# Editing an antibody against a YlbF family regulator

The surface this antibody covers is mostly helical, with leucine and isoleucine side chains set among glutamates, histidines and asparagines. It belongs to a YlbF family regulator from an Erysipelotrichaceae bacterium, and the sequence shown may be a single domain of that protein.

Target: MDKIILKAKELKAAIDQTSEMKEYLKNKECLENSQEVIELKHHIANLKAQGKLTEAHNLEEIYHAHPLVNNYELSREALCQLLKTIETIIK

Starting antibody variable domains: VH: DVQLQESGPGLVKPSQSLSLTCSVTGYTITKYIRDNWIRQFPGNKLEWMGYISEKEYTVYNPSLKNRVSITRDTSKNQFFLKLNSVTAEDTARYYCTRTGFFITYWGQGTLVTVSA VL: DIVMTQSQKFMSTSVGDRVSITCKASQNILSYLAWYQQKPGQSPKLLIYSASSRNTGVPDRFTGSGSGTDFTLTINNMKSEDLADYFCQQLFYLPLTFGAGTKLELK

Structure prediction before any mutation:
Amino acid sequence: MDKIILKAKELKAAIDQTSEMKEYLKNKECLENSQEVIELKHHIANLKAQGKLTEAHNLEEIYHAHPLVNNYELSREALCQLLKTIETIIK
Amino acid sequence: DVQLQESGPGLVKPSQSLSLTCSVTGYTITKYIRDNWIRQFPGNKLEWMGYISEKEYTVYNPSLKNRVSITRDTSKNQFFLKLNSVTAEDTARYYCTRTGFFITYWGQGTLVTVSA
Amino acid sequence: DIVMTQSQKFMSTSVGDRVSITCKASQNILSYLAWYQQKPGQSPKLLIYSASSRNTGVPDRFTGSGSGTDFTLTINNMKSEDLADYFCQQLFYLPLTFGAGTKLELK
């Protein structure tokens, strides 16, 4: 019991040291702190609230093309693939 | 790099439809693209006509009063403009463009004259 | 529709000068503005995207600045090959709209 929990903590520490985890956390922080992205999301929400759905769709296309959003999504998927691989090994 | 080339007839009669093809070659760094048609009138005024997105969602300039349609053939890497019921006021140089990550690539343009 | 105003239709300048071309949006467009250069007989070429980001291959004497409604394209150390029409375009509101252009001429 105690040895299994210690090895699980060692696995978590190893995951935290992967390039996948480091890149994901970096990109997540960059995205969450971007005033441009925050303002864009507010404009999209306001347009939807006004029923201006075509205009909101145009800005959503801009949002998905944004480099910070794209980087976050790619790094999140890479990390998800690593975690799925680990899950398969444990099962 | 992306390269775009317009093709189609340079002379169209009034009340007929203008049809243009844009052939795209080269590599885009993102799949989130918008393929546009833009025209330039005598006197250099530029007008955005519309775009078709990667997901084939279309958006048109209301000034064209539903006369415009934009379509895509992904297998040929081409997209198309159709402008119905043309008049002499539609005489312009027509450009196709592709925008990805706010970077816009332009074709060389093709002159279309609407005349009897 | 968002009106993009380039108040100077023509600007006379000399080689080596600093030139500033302005573009005003009728509403806040954040930073979703592009600058294009068009030389005679050519298609427009993208100089600046997102108000201040220089496109690949564009000399660093070209700089874009501003946000919101007031935007500026600056050419440092003007060269004869910079003689062209310059257009701004907003990409934030539909329909997408262009300025009327500024023609840069040598004295």
């Amino acid at each position: 019991m105690d040895k299994i929990i210690l090895k699980a903590k060692e696995l978590k520490a190893a995951i935290d040291q992967t390039s996948e985890m480091k890149e994901y956390l970096k990109n997540k922080e960059c995205l969450e702190n971007s005033q441009e992205v925050i303002e864009l999301k507010h404009h999209i929400a306001n347009l939807k609230a006004q029923g201006k759905l075509t205009e909101a769709h145009n800005l959503e296309e801009i949002y998905h093309a944004h480099p910070l959003v794209n980087n976050y999504e790619l790094s999140r998927e890479a990390l998800c693939q690593l975690l799925k691989t680990i899950e398969t090994i444990i099962k | 790099d992306v390269q775009l080339q317009e093709s189609g007839p340079g002379l169209v009669k009034p009340s007929q439809s203008l049809s243009l093809t844009c052939s795209v070659t080269g590599y885009t760094i993102t799949k989130y693209i918008r393929d546009n048609w833009i025209r330039q009138f005598p006197g250099n005024k530029l007008e955005w006509m519309g775009y078709i997105s990667e997901k084939e969602y279309t958006v048109y300039n209301p000034s064209l009063k539903n006369r415009v349609s934009i379509t895509r053939d992904t297998s040929k890497n081409q997209f198309f403009l159709k402008l119905n019921s043309v008049t002499a006021e539609d005489t312009a140089r027509y450009y196709c463009t592709r925008t990805g990550f706010f970077i816009t690539y332009w074709g060389q343009g093709t002159l279309v004259t609407v005349s009897a | 529709d968002i009106v993009m105003t380039q108040s100077q239709k023509f600007m006379s300048t000399s080689v080596g000068d600093r030139v500033s071309i302005t573009c005003k949006a009728s509403q806040n467009i954040l930073s979703y503005l592009a600058w294009y250069q068009q030389k005679p007989g050519q298609s427009p070429k993208l100089l600046i995207y997102s108000a201040s980001s220089r496109n690949t291959g564009v000399p660093d004497r070209f700089t874009g600045s501003g946000s919101g409604t007031d935007f500026t394209l600056t050419i440092n150390n003007m060269k004869s090959e910079d003689l062209a029409d310059y257009f701004c375009q907003q990409l934030f509101y539909l329909p997408l709209t262009f300025g009327a252009g500024t023609k840069l001429e040598l004295k």

All structures and outcomes here are model predictions, so experiments might show different effects on binding. Numbering runs sequentially along each chain. Each candidate is built from, and compared with, the best design so far, called the reference.

## 1. Heavy-chain F101I + light-chain F92V

Two aromatic rings give way to smaller, branched side chains. Heavy-chain Phe101 rests against target Ala65, His66 and Pro67, and light-chain Phe92 against target His43 and Leu59.

The pair is predicted to be harmful. No reliable pose emerges, so lost packing at either site is only a possible explanation.

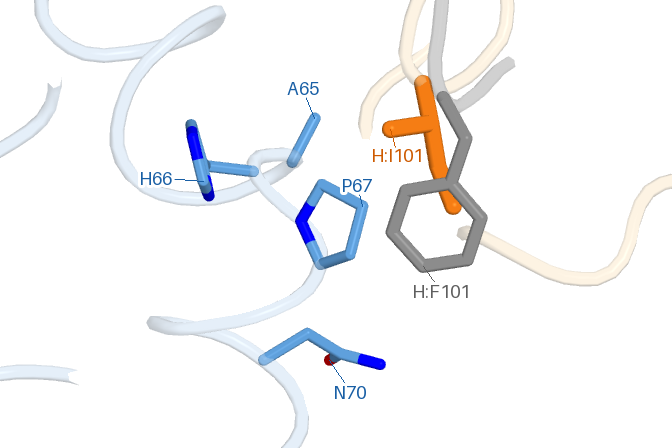
Heavy-chain F101I beside target Ala65, His66, Pro67 and Asn70, with the old side chain gray, the new one orange and target residues blue. The close-ups each come from a single predicted structure, whose polar contacts are dashed; only those that persist from model to model count as bonds in the text.

## 2. Heavy-chain Y32E + F102Y

Heavy-chain Tyr32, which lies against target His64 and Ala65, becomes acidic. Heavy-chain Phe102, touching target Ile62, gains a hydroxyl.

These edits are predicted to be deleterious. The antibody cannot be placed confidently, though burying a new charge or hydroxyl without a partner could be costly.

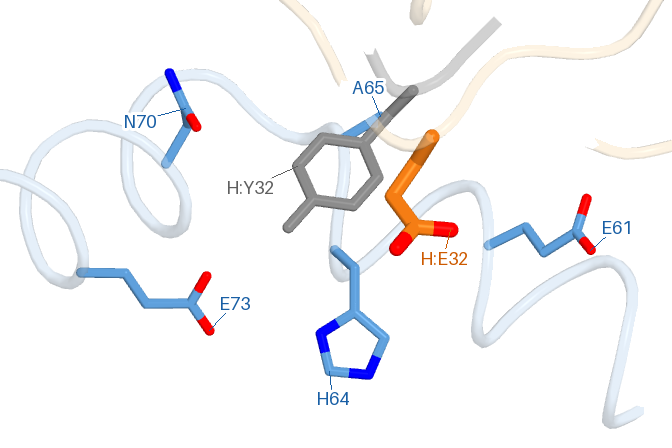
Heavy-chain Y32E with target Glu61, His64, Ala65, Asn70 and Glu73.

## 3. Light-chain L91W + F92N

Light-chain Leu91, which grazes target Asn58 and Ile62, grows into tryptophan. Its neighbor Phe92, against target His43 and Leu59, becomes small and polar.

The change is predicted to be harmful, and its pose is uncertain. Crowding at 91 or losing the ring at 92 may be responsible.

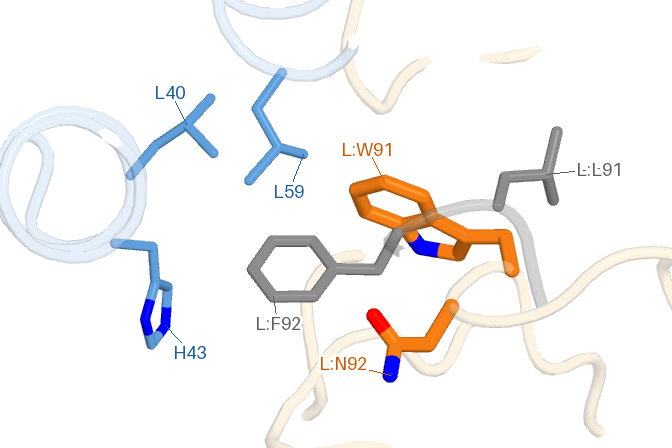
Light-chain L91W + F92N near target Leu40, His43 and Leu59.

## 4. Heavy-chain Y32D + Y51W

Aspartate replaces heavy-chain Tyr32 beside target His64 and Ala65. Tryptophan replaces heavy-chain Tyr51, which hydrogen-bonds to target Asn58.

Together they are predicted to be deleterious, leaving the starting design as the reference. There is no dependable pose to inspect. Both acids tried at heavy-chain 32 accompany setbacks, perhaps because nearby target glutamates repel them, but neither is tested alone.

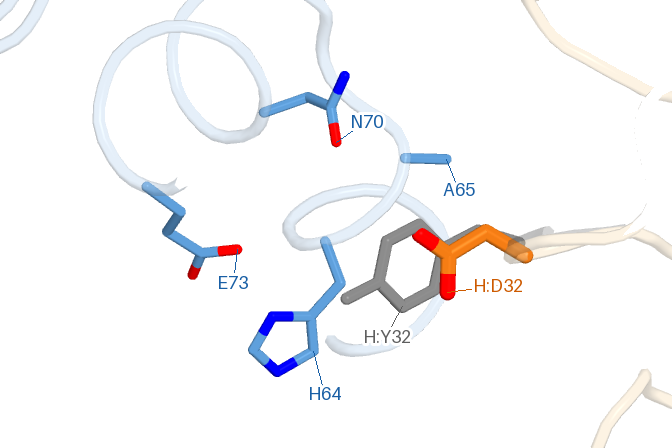
Heavy-chain Y32D laid onto the earlier design's pose, with target His64, Ala65, Asn70 and Glu73.

## 5. Light-chain Y32F + L91M

Light-chain Tyr32 touches target Glu36 and Ile62, and its edit removes the hydroxyl available for its hydrogen bond to Glu36. Light-chain Leu91, skimming target Asn58 and Ile62, becomes a flexible methionine.

The combination is predicted to be helpful and becomes the reference. Phe32 keeps both packing partners and adds target Leu40, while Met91 remains in faint contact. Heavy-chain Arg34 now meets target Glu61, and heavy-chain Phe102 leaves target Ile62. Extra hydrophobic packing may outweigh the lost bond, although either edit could contribute.

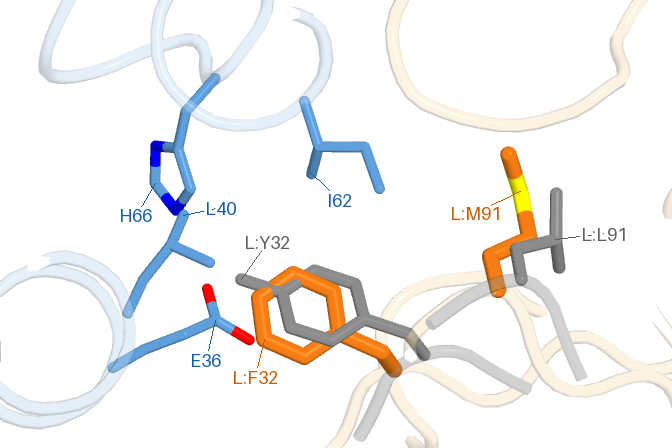
Light-chain Y32F + L91M with target Glu36, Leu40, Ile62 and His66.

## 6. Heavy-chain F101R + light-chain F92Y + L96H

Heavy-chain Phe101 currently covers target Ile62, Ala65, His66 and Pro67. Light-chain Phe92 touches target His43 and Leu59, while light-chain Leu96 has no consistent partner.

This more polar trio is predicted to be beneficial, and all three edits carry forward. Tyr92 keeps the ring's contacts, reaches target Leu40, and hydrogen-bonds to His43 and, through its backbone, to Asn58. His96 also bonds to target Asn58.

Arg101 only brushes target Ala65 and Asn70, but heavy-chain Phe102 takes over Ile62, Ala65 and His66. Heavy-chain Tyr32 loses target Ala65, and light-chain Phe32 loses Leu40. The gain plausibly comes from adding hydrogen bonds while other rings preserve much of the packing.

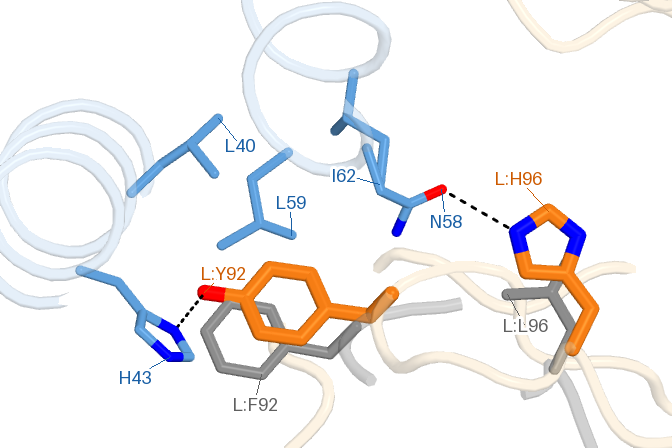
Light-chain F92Y + L96H among target Leu40, His43, Asn58, Leu59 and Ile62.

## 7. Heavy-chain S53A + Y57F + light-chain L30F

Two hydroxyls go: one from heavy-chain Ser53, which grazes target Glu61, and one from heavy-chain Tyr57, against target His57. Light-chain Leu30, on target Glu36 and Glu39, becomes aromatic.

The set is predicted to be harmful. Ala53 stays peripheral, Phe57 adds target Thr54, Phe30 retains both glutamates, and heavy-chain Phe102 gains target Pro67. These contacts do not explain the decline.

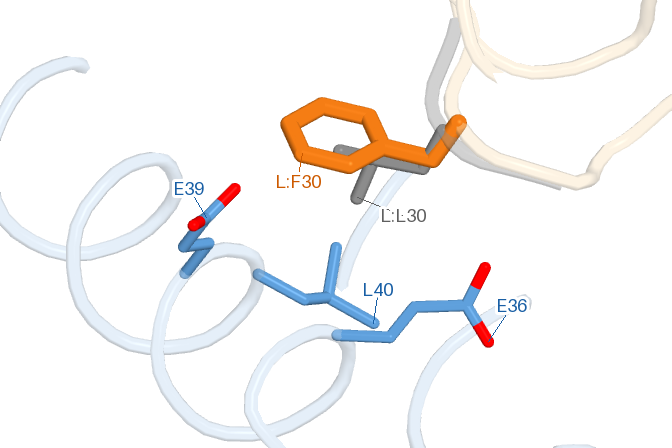
Light-chain L30F beside target Glu36, Glu39 and Leu40.

## 8. Light-chain Y92F + Y93L

Both light-chain tyrosines lean on target His43. Tyr92 also hydrogen-bonds to it and contacts target Leu40, Asn58 and Leu59.

Replacing them is predicted to be strongly deleterious. Phe92 loses the His43 bond and the Leu40 contact, and Leu93 merely skims target Asn58. The backbone bond from light-chain Met91 to Asn58 also disappears. A loosened hold around His43 is a likely cause, with neither edit singled out.

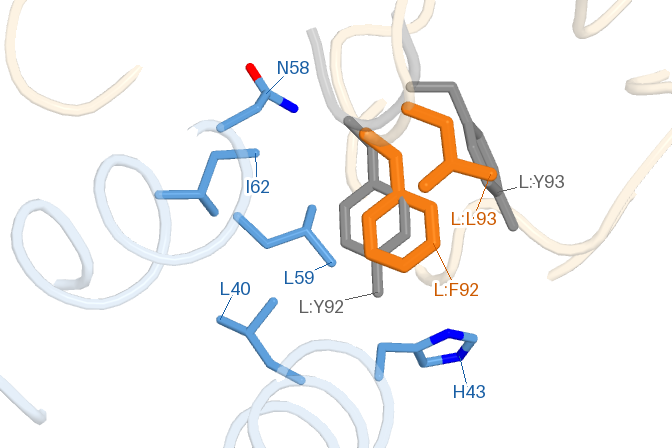
Light-chain Y92F + Y93L with target Leu40, His43, Asn58 and Leu59.

## 9. Heavy-chain Y57H + V59A

Two heavy-chain side chains shrink: Tyr57, which rests on target His57, and Val59, which rests on target Thr54.

This pair is predicted to be beneficial and joins the reference. Heavy-chain His57 still meets target His57, Ala59 largely withdraws from Thr54, and heavy-chain Tyr51 loses its bond to target Asn58. The contacts offer no clear reason for the gain.

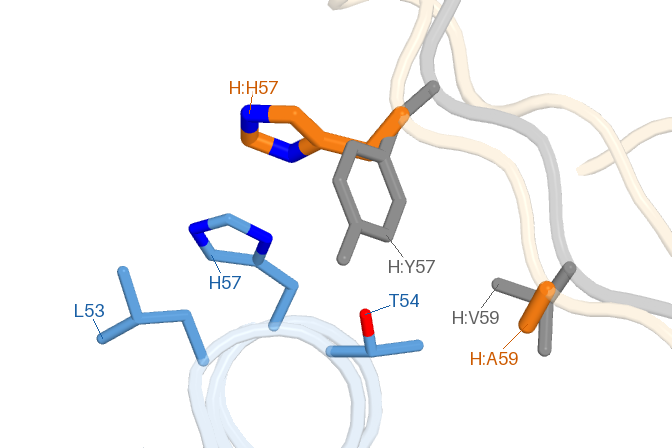
Heavy-chain Y57H + V59A near target Leu53, Thr54 and His57.

## 10. Light-chain F32Y + Y93D

Light-chain Phe32, now against target Glu36, Ile62 and His66, regains its hydroxyl. Light-chain Tyr93, on target His43, becomes aspartate.

The edits are predicted to be very harmful. Tyr32 loses His66, and Asp93 makes only glancing contacts. Light-chain Tyr92 slips off target Leu40, and Met91 loses its backbone bond to target Asn58. Removing the ring at 93 may unsettle this whole loop, which would also fit candidate 8.

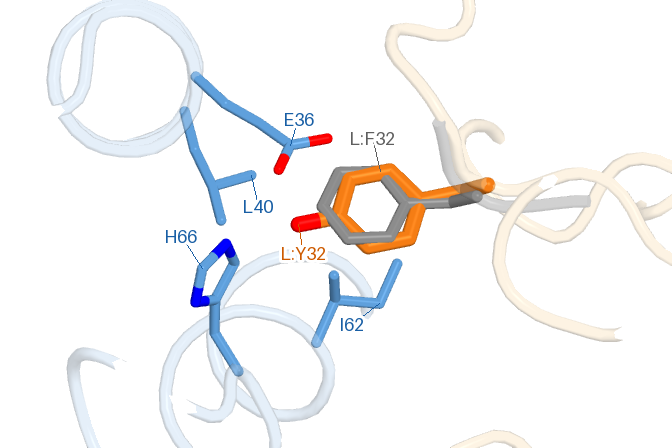
Light-chain F32Y with target Glu36, Leu40, Ile62 and His66.

## 11. Heavy-chain Y32F + light-chain Y92P

Heavy-chain Tyr32, touching target His64, loses its hydroxyl. Proline replaces light-chain Tyr92, whose side chain spans target Leu40, His43 and Leu59.

This combination is predicted to be severely deleterious. Phe32 still touches His64, but Pro92 retains only the backbone bond to target Asn58, and light-chain Met91 loses its own. Heavy-chain Arg34 gains a salt bridge to target Glu61. The missing ring at 92, perhaps compounded by proline's rigid backbone, seems the likeliest cause.

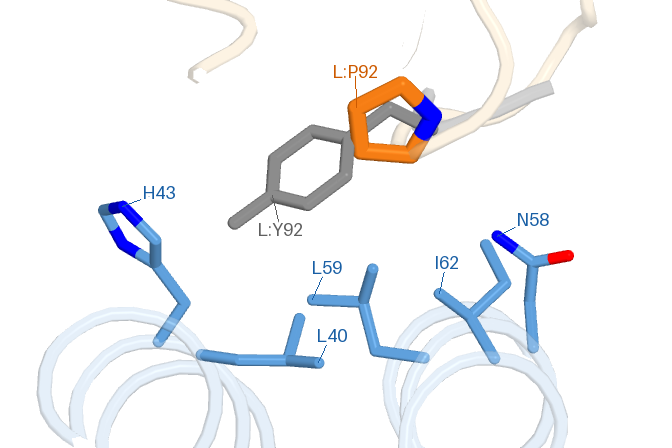
Light-chain Y92P beside target Leu40, His43, Asn58 and Leu59.

## 12. Heavy-chain Y51K + R101Q

Heavy-chain Tyr51 now only brushes target Thr54, His57 and Asn58, while heavy-chain Arg101 hydrogen-bonds to target Asn70.

Exchanging them is predicted to be neutral, so the reference stands. Lys51 bonds to Asn58 and forms a salt bridge with target Glu61, whereas Gln101 loses the Asn70 bond. Target Asn58 loses its bonds with heavy-chain Arg34 and light-chain Met91, and light-chain Leu94 leaves target Glu55. Gains and losses may roughly cancel.

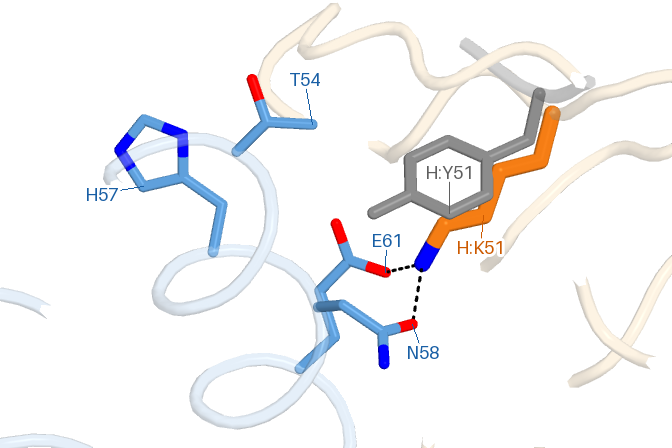
Heavy-chain Y51K with target Thr54, His57, Asn58 and Glu61.

## 13. Heavy-chain R101S + light-chain S31L + F32Y

Heavy-chain Arg101 bonds to target Asn70. Light-chain Ser31 holds target Glu36 through both backbone and side chain, and neighboring Phe32 touches target Glu36, Ile62 and His66.

Taken together, the edits are predicted to be harmful. Ser101 only grazes target Ala65, Leu31 meets Glu36 without hydrogen bonding, and light-chain Leu30 loses that glutamate. Tyr32 bonds to Glu36 but leaves His66. Its new bond may not repay those lost, since a carboxylate generally prefers hydrogen-bond donors to hydrocarbon.

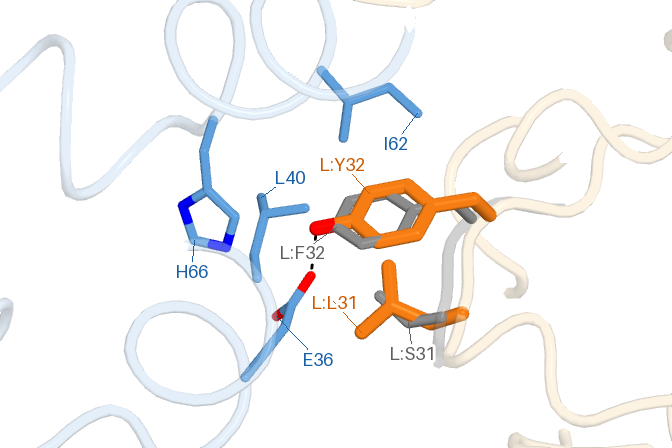
Light-chain S31L + F32Y near target Glu36, Leu40, Ile62 and His66.

## 14. Heavy-chain I33W + Y51L

Both heavy-chain residues make only faint contact, Ile33 with target Glu61 and Tyr51 with target Thr54, His57 and Asn58.

Their replacement is predicted to be deleterious. Neither new side chain engages the target steadily. Heavy-chain Arg34 and Ser53 gain polar contacts with Glu61, but light-chain Met91 loses its bond to Asn58 and light-chain Leu94 leaves target Glu55. The edits may act indirectly by shifting neighboring loops.

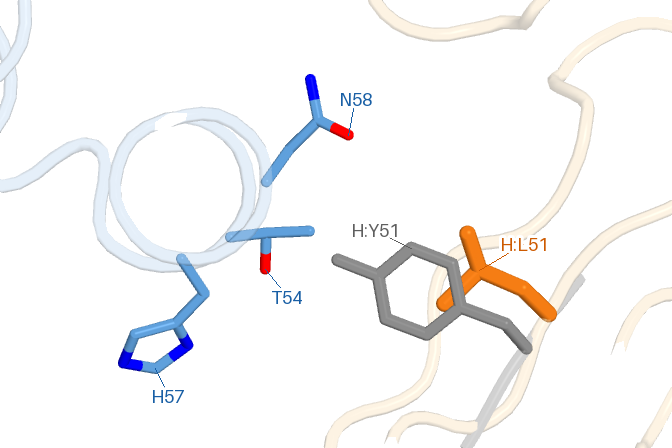
Heavy-chain Y51L beside target Thr54, His57 and Asn58.

## 15. Heavy-chain Y32F + Y51V + light-chain Y92G

Heavy-chain Tyr32 touches target His64, and heavy-chain Tyr51 skims target Thr54, His57 and Asn58. Light-chain Tyr92 gives up the entire side chain that covers target Leu40, His43 and Leu59.

The trio is predicted to be highly harmful, with no trustworthy pose. Glycine could both empty that site and loosen the loop, though the heavy-chain edits may contribute.

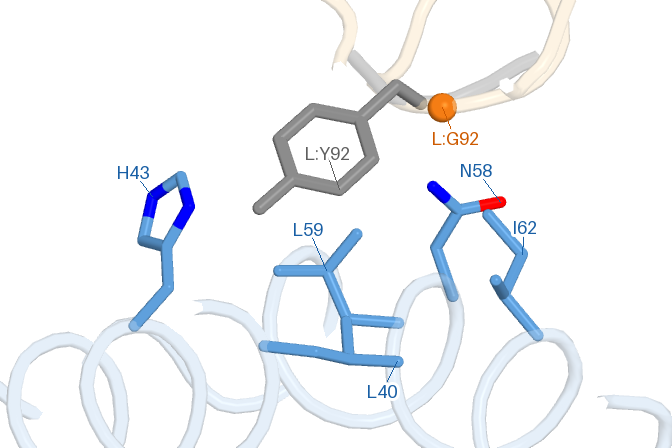
Light-chain Y92G laid onto the earlier design's pose, with target Leu40, His43, Asn58 and Leu59.

## 16. Heavy-chain R34Q + E54S

Two heavy-chain charges are removed. Arg34 bonds to target Asn58 and lies against Glu61, while heavy-chain Glu54 has no lasting contact.

The change is predicted to be harmless, but brings no clear gain and is not kept. Gln34 preserves both contacts, Ser54 brushes Glu61, and heavy-chain Tyr51 packs against and bonds to Asn58. Hydrogen bonding may matter more than charge at position 34.

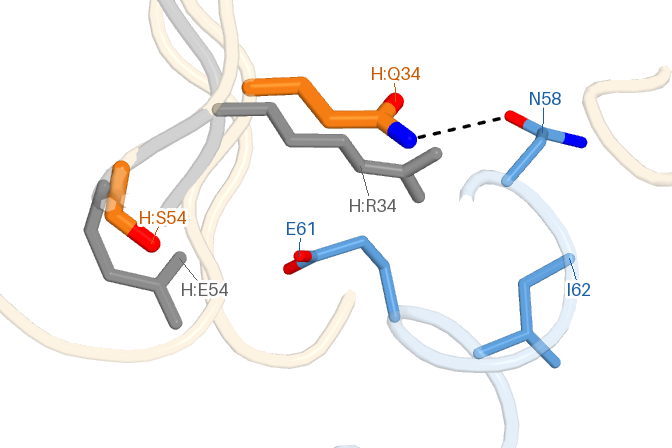
Heavy-chain R34Q + E54S with target Asn58, Glu61 and Ile62.

## 17. Heavy-chain E54K + T58S

Heavy-chain Glu54, without a steady partner, reverses charge. Heavy-chain Thr58, grazing target Thr54, loses a methyl group.

These edits are predicted to be neutral, and the reference is unchanged. Lys54 finds no partner and Ser58 still grazes Thr54, so both probably sit too far out to matter much.

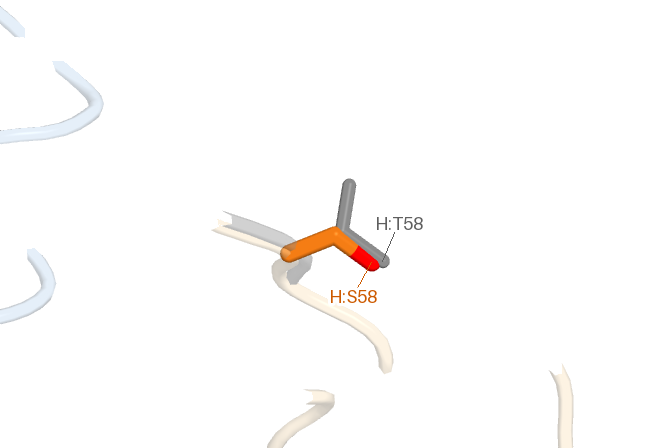
Heavy-chain T58S, with no target residue close enough to draw.

## What the predictions favor

The best design overall is candidate 9, carrying heavy-chain Y57H + V59A + F101R and light-chain Y32F + L91M + F92Y + L96H. It is predicted to be far better than the start, with moderate confidence in its modelled interface.

Final design: VH: DVQLQESGPGLVKPSQSLSLTCSVTGYTITKYIRDNWIRQFPGNKLEWMGYISEKEHTAYNPSLKNRVSITRDTSKNQFFLKLNSVTAEDTARYYCTRTGRFITYWGQGTLVTVSA VL: DIVMTQSQKFMSTSVGDRVSITCKASQNILSFLAWYQQKPGQSPKLLIYSASSRNTGVPDRFTGSGSGTDFTLTINNMKSEDLADYFCQQMYYLPHTFGAGTKLELK

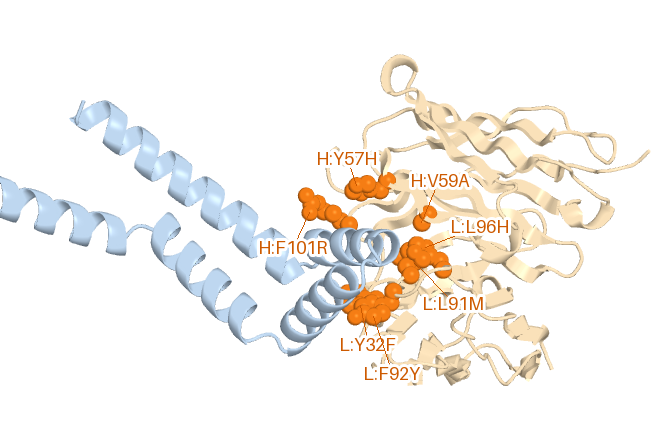
The final complex, with the target pale blue, the binder pale orange and side chains that differ from the start as orange spheres.

Because edits always come in groups, preferences at single positions are inferences. The clearest is for light-chain Tyr92, which covers target Leu40 and Leu59 and hydrogen-bonds to His43, with a second ring at light-chain 93 also against His43. Target Asn58 appears to suit polar partners: light-chain His96, the backbone of light-chain 91 and 92, and arginine or glutamine at heavy-chain 34.

The predictions also favor phenylalanines at light-chain 32 and heavy-chain 102 over target Ile62 and His66, and a small hydrogen-bond donor at light-chain 31 for target Glu36. Smaller side chains at heavy-chain 57 and 59 are favored together, a long polar one fits heavy-chain 101, and heavy-chain 54 seems tolerant.

They argue against removing the light-chain tyrosines at 92 and 93, restoring the hydroxyl at light-chain 32, placing an acid at heavy-chain 32, or putting tryptophan, leucine or valine at heavy-chain 51.